# Reshaping a minibinder against an HPt domain-containing protein

The binder covers a mostly helical surface of its target, an HPt domain-containing protein. A hydrophobic patch there is bordered by acidic side chains and by a stretch of helix bearing histidine, glycine and serines.

Target sequence: MINFEVLNTYMDNDVDIIFAVFSTYMEDYEDGLERINQLNQDQNWPELFLLSHSLKGILSSFGEESAVSALNNIEEHTRDNIAPDSGDLAIVNKELVTINQQITDYLSNMD

Starting binder, 76 residues: SEEEEEEEEEEREEEEEEDEEEDPTNFLLAFLMRIFRKIERRLEKREDKGGSNVEDVDRLKSLIERLQKLIERLMQ

The predicted pose of the binder on its target:
Amino acid sequence: MINFEVLNTYMDNDVDIIFAVFSTYMEDYEDGLERINQLNQDQNWPELFLLSHSLKGILSSFGEESAVSALNNIEEHTRDNIAPDSGDLAIVNKELVTINQQITDYLSNMD
Amino acid sequence: SEEEEEEEEEEREEEEEEDEEEDPTNFLLAFLMRIFRKIERRLEKREDKGGSNVEDVDRLKSLIERLQKLIERLMQ
């Protein structure tokens, strides 16, 4: 779940900057959950590592902790070409849906 | 198709720089730099056409300035 207090601290409480960041996140990562699940099914550990690493980084700047922790575990496994734990995948699947909803609600309320 | 290839090359170069950084602030900085470049291109396109709404151009200029200041602070 996004921590808006942390997010606002990073973004100087600038709603226009936050809007741009969230819009770009949706352009790049709206389908991130689908991509994670497909890469795991394909056993494409190098690409799953890269995606998990990128998502962990940007979500950390949103103050998010639950998905970030699970993504860190996925990243550690896939770095060594080991399949992620099903528990970490379940957390990411749940939390990315919540995160996408929070961002969608934010973008809709600015209009 | 050639436009898509050009964009992929630019993203690949930026991703290589990001791969060397592990601090969340550095990920945010790289992300903000990409946004800055996108808004800058959007502003140049509107100024080149000459028919753009003055308020829209001023809003983009203000946003670019505030984004640049934020990027500079995060780099400190």

All structures and binding effects described here are computational estimates, which only experiments could confirm. Each step makes one edit to the binder and compares the result with the baseline, the best design so far.

## The end of helix 2

What does R73Y do near the binder's C-terminus?

Prediction: Binding stays about the same, and the baseline is unchanged. Binder Arg73 forms a salt bridge with Asp12 in a target loop, whereas tyrosine finds no lasting partner. Losing the pair at so little cost suggests that it adds little, as is common for salt bridges exposed to water.

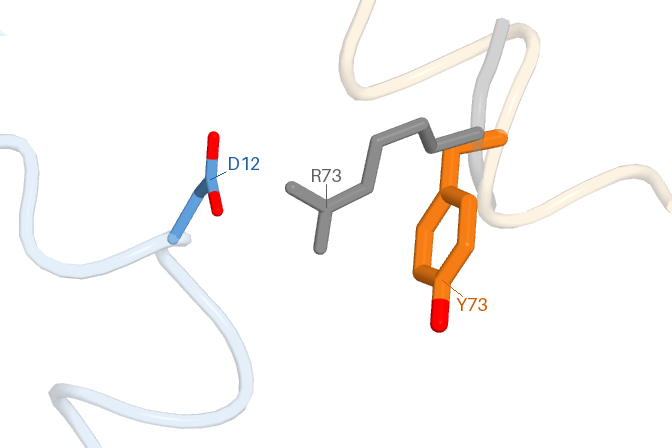
R73Y beside target Asp12, with the old side chain in gray, the new one in orange and target residues in blue. Throughout, dashed lines are the polar contacts of just the one model drawn; the description keeps to bonds found in a majority of the models.

How does the binder respond to L70F, one turn back along the helix?

Prediction: It is expected to bind far more weakly, so the edit is dropped. Binder Leu70 rests against target Met11 and Ile17. With phenylalanine, the binder cannot be placed reliably on the target. The ring is also hydrophobic, but it may be too large and rigid for this space.

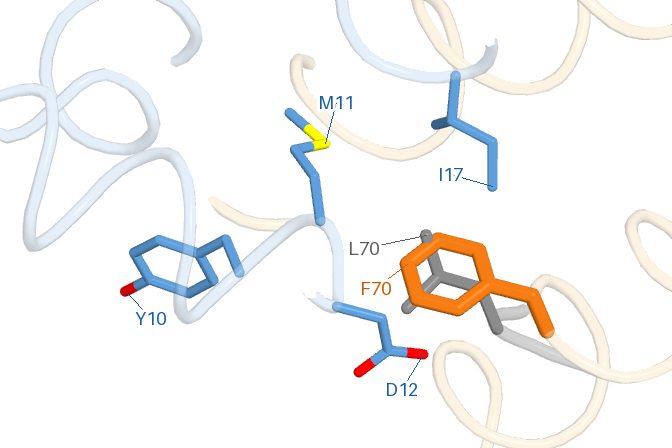
L70F, overlaid on the baseline's pose, with target Tyr10, Met11, Asp12 and Ile17.

What about L70V at the same position?

Prediction: This variant is predicted to bind more tightly and becomes the baseline. Binder Val70 gives up leucine's contacts with target Met11 and Ile17 and lies against Asp12 instead. That exchange alone does not explain the gain. Taken with the phenylalanine result, it suggests that a compact side chain fits better beside the target loop.

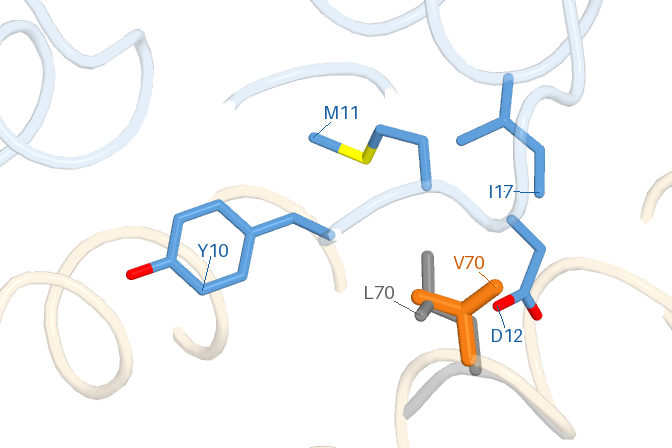
L70V with target Tyr10, Met11, Asp12 and Ile17.

## The hydrophobic patch and its borders

What follows from L28F in helix 1?

Prediction: Computed binding is essentially unchanged, and leucine stays. Binder Phe28 meets the same target residues as Leu28, namely Tyr10, Met11 and Ser61, while binder Val70 loses touch with target Asp12. There seems to be room for a ring here, but the extra bulk brings no net benefit.

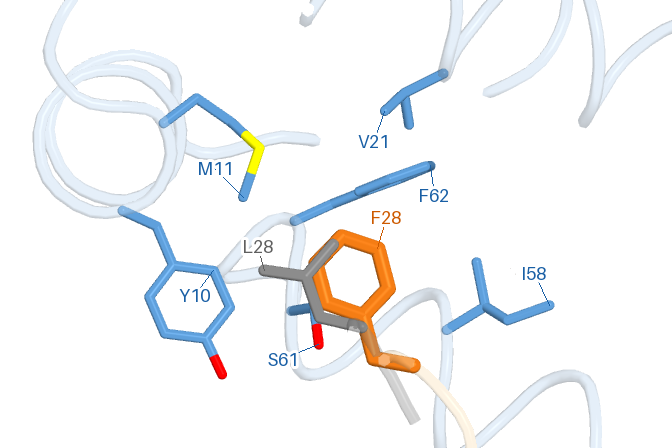
L28F among target Tyr10, Met11, Val21, Ile58, Ser61 and Phe62.

How does L63D in helix 2 fare?

Prediction: The design is modelled to bind far more weakly and is set aside. Binder Leu63 lies against target Asp16 and Ile17, and the aspartate variant has no dependable bound arrangement. The edit probably costs twice, removing hydrophobic cover from the isoleucine and bringing a negative charge next to another.

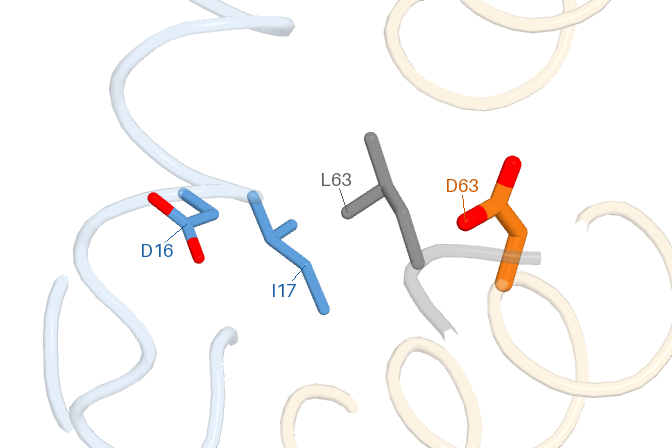
L63D, superimposed on the baseline's pose, with target Asp16 and Ile17.

What is the effect of P24Y in helix 1?

Prediction: The variant is expected to bind more weakly, so the baseline stands. Binder Pro24 sits against target Ser60, which tyrosine only grazes. Binder Leu28 also loses its contact with target Met11. A close approach of like charges, binder Glu22 and target Glu75, disappears too, but any relief seems outweighed. The large ring may nudge this part of the helix out of place.

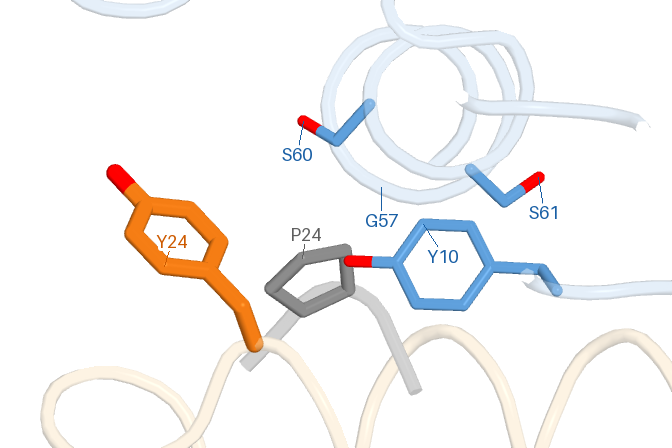
P24Y with target Tyr10, Gly57, Ser60 and Ser61.

What happens with R66Q in helix 2?

Prediction: Modelled binding is far weaker, and arginine is retained. Binder Arg66 leans on target Asp14 and forms salt bridges with both Asp14 and Asp16. Glutamine can make hydrogen bonds, but it is shorter and neutral. The variant's placement is uncertain, so lost charge pairing is a likely explanation rather than a demonstrated one.

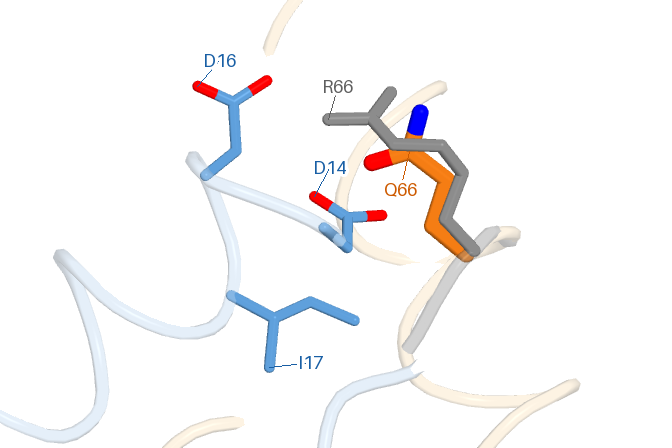
R66Q with target Asp14, Asp16 and Ile17.

And L67K, at the next position?

Prediction: This design is predicted to bind far more weakly and is discarded. Binder Leu67 makes a hydrophobic contact with target Ile17, while the lysine variant yields no trustworthy complex. Although the target has acidic residues nearby, this position faces a nonpolar one, where partly burying a charge would probably be costly.

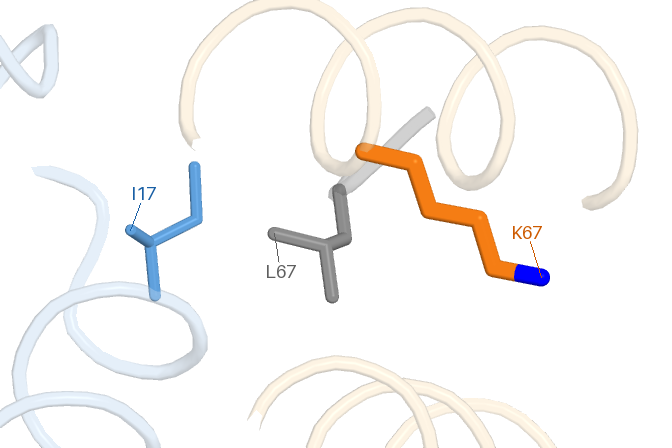
L67K beside target Ile17.

Where does L32R in helix 1 lead?

Prediction: Far weaker binding is expected, and the baseline keeps its leucine. Binder Leu32 touches target Met11. With arginine, the binder's position is too uncertain to assign new contacts. Methionine offers no partner for a positive charge, so the long, charged side chain plausibly disrupts a nonpolar fit.

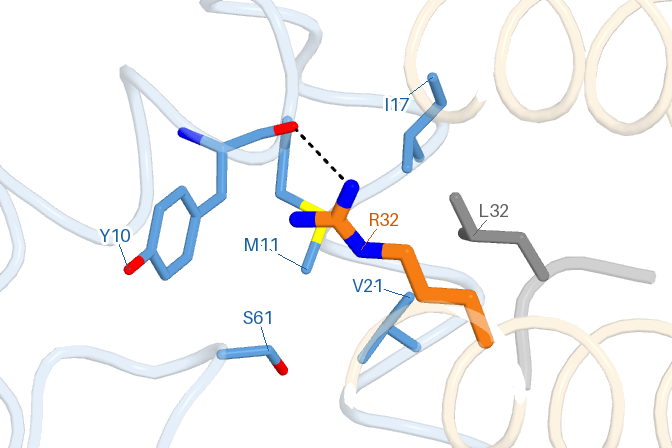
L32R with target Tyr10, Met11, Ile17, Val21 and Ser61.

## Charged positions on both helices

What does E17N change, earlier in helix 1?

Prediction: The variant is computed to bind about as tightly as the baseline and is not adopted. Neither binder Glu17 nor the asparagine holds a steady contact with the target in this comparison. Removing the charge presumably matters little this far from the center of the interface.

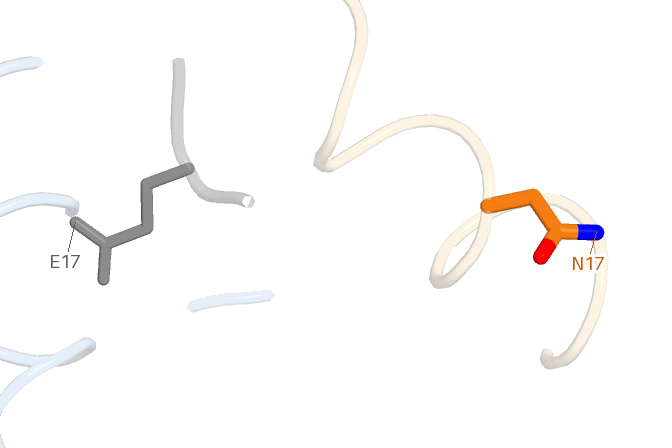
E17N, with the old binder overlaid on the new pose and no target residue near enough to draw.

How does R34Q in helix 1 compare with the baseline?

Prediction: The two are expected to bind similarly, so arginine remains. The salt bridge from binder Arg34 to target Asp28 becomes a hydrogen bond from glutamine, which may be an adequate substitute. Elsewhere, binder Pro24 loses contact with target Ser60, and binder Glu22 no longer lies close to target Glu75. Those changes could offset each other.

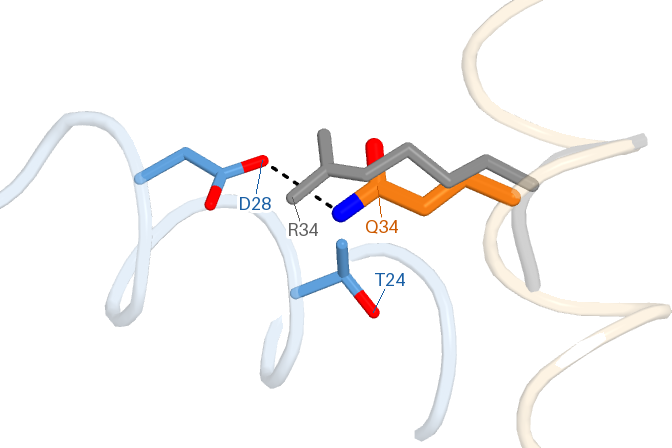
R34Q with target Thr24 and Asp28.

Back on helix 2, what comes of R66M?

Prediction: The binder is modelled to bind far more weakly, and the edit is left behind. Methionine keeps a long, flexible chain but cannot reproduce the salt bridges from binder Arg66 to target Asp14 and Asp16. No reliable binding geometry emerges. Since polar and nonpolar neutral replacements both do poorly, arginine's charged tip is probably what counts.

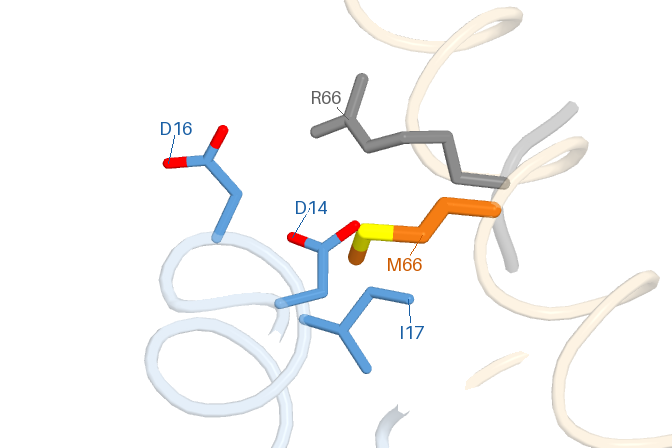
R66M, placed on the baseline's pose, with target Asp14, Asp16 and Ile17.

## The face of helix 1

What does F27V do?

Prediction: Tighter binding is predicted, and F27V+L70V becomes the baseline. Binder Phe27 rests on target His53 and Gly57 going into this step, and valine touches both plus Ser54. Glycine leaves the target's backbone exposed, so a short side chain may let the helices nest better.

Elsewhere, binder Glu22 is no longer near target Glu75, while binder Pro24 and Leu28 lose their respective contacts with target Ser60 and Met11. The glutamates also separate with P24Y and R34Q without a net gain, so reduced repulsion is unlikely to be the whole explanation.

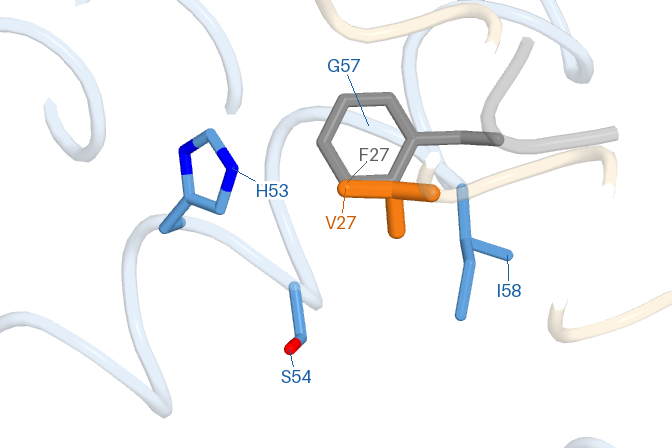
F27V with target His53, Ser54, Gly57 and Ile58.

How does K38L, farther along the helix, affect binding?

Prediction: The variant is expected to bind far more weakly, so lysine stays. In the baseline, binder Lys38 forms salt bridges with target Glu27 and Asp28. Leucine makes no persistent contact with the target. A shorter, nonpolar side chain apparently has little to offer this acidic pair.

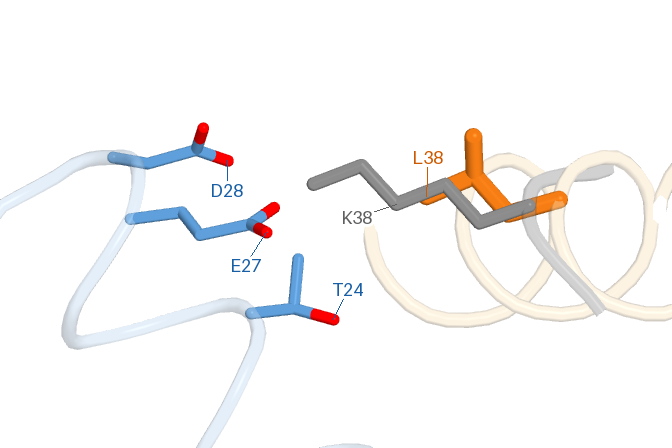
K38L with target Thr24, Glu27 and Asp28.

What is the result of E17M?

Prediction: Computed binding holds level, and the baseline carries on. Binder Glu17 now just brushes target Leu50, but methionine establishes no steady contact despite being hydrophobic. Together with E17N, this suggests that the position contributes little to the interface.

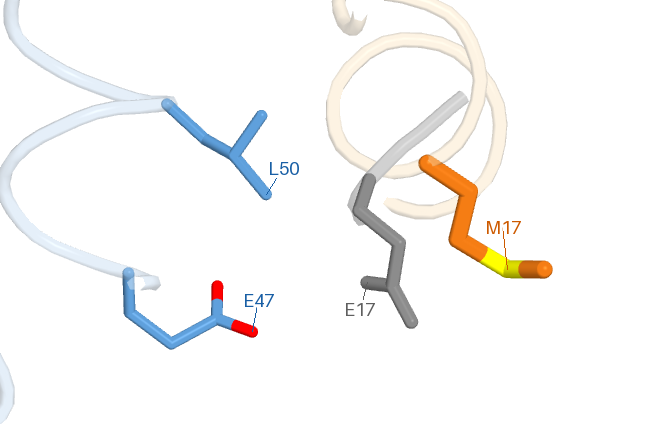
E17M with target Glu47 and Leu50.

What happens with P24N?

Prediction: The design is predicted to bind more tightly, and the edit joins the baseline. Binder Pro24 only skims target Gly57 at this stage, whereas asparagine settles against it. Farther away, binder Lys38 gains a hydrogen bond to target Thr24. Because tyrosine was unfavorable here in an earlier baseline, removing proline seems insufficient by itself. Asparagine's modest size may help the helix seat against the target.

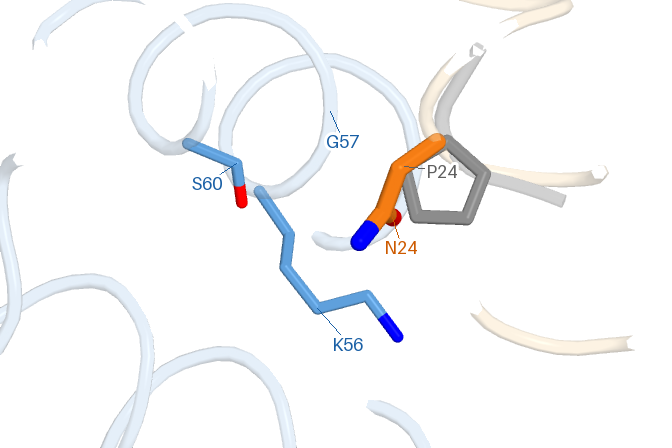
P24N with target Lys56, Gly57 and Ser60.

## The whole interface

The best design overall carries P24N+F27V+L70V. It is predicted to bind far more tightly than the starting binder, and its interface is modelled with confidence.

Final sequence: SEEEEEEEEEEREEEEEEDEEEDNTNVLLAFLMRIFRKIERRLEKREDKGGSNVEDVDRLKSLIERLQKVIERLMQ

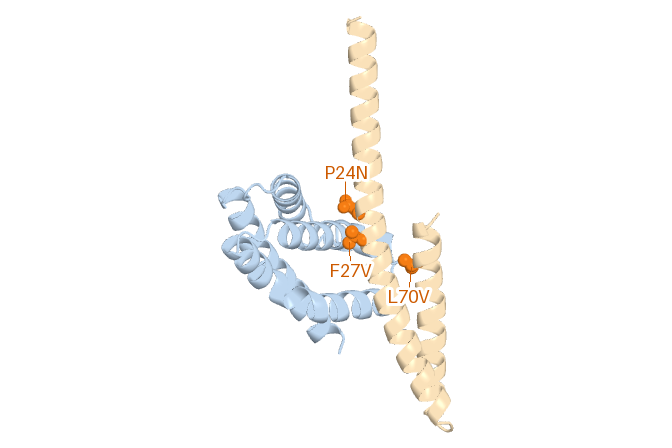
The final complex, with the target in pale blue, the binder in pale orange and side chains that differ from the start as orange spheres.

The predictions favor a nonpolar center. Binder Leu32 covers target Met11, and binder Leu63 and Leu67 cover target Ile17. Binder Leu28 meets target Tyr10 and Ser61 and tolerates a larger ring. Binder Phe31 and Ile35 lie over target Val21 and Thr24, though no edit tests their importance.

At the acidic border, the predictions favor positive side chains at two binder positions: Arg66 facing target Asp14 and Asp16, and Lys38 facing target Glu27. The salt bridges of binder Arg34 and Arg73 appear more replaceable, and binder position 17 is indifferent to the edits tried.

Compact residues are favored at the remaining edited sites, with binder Asn24 and Val27 over target Gly57 and binder Val70 beside target Asp12. For tighter predicted binding, avoid aromatic rings at those three positions, charges like those tried at binder positions 32, 63 and 67, and neutral replacements for binder Lys38 or Arg66.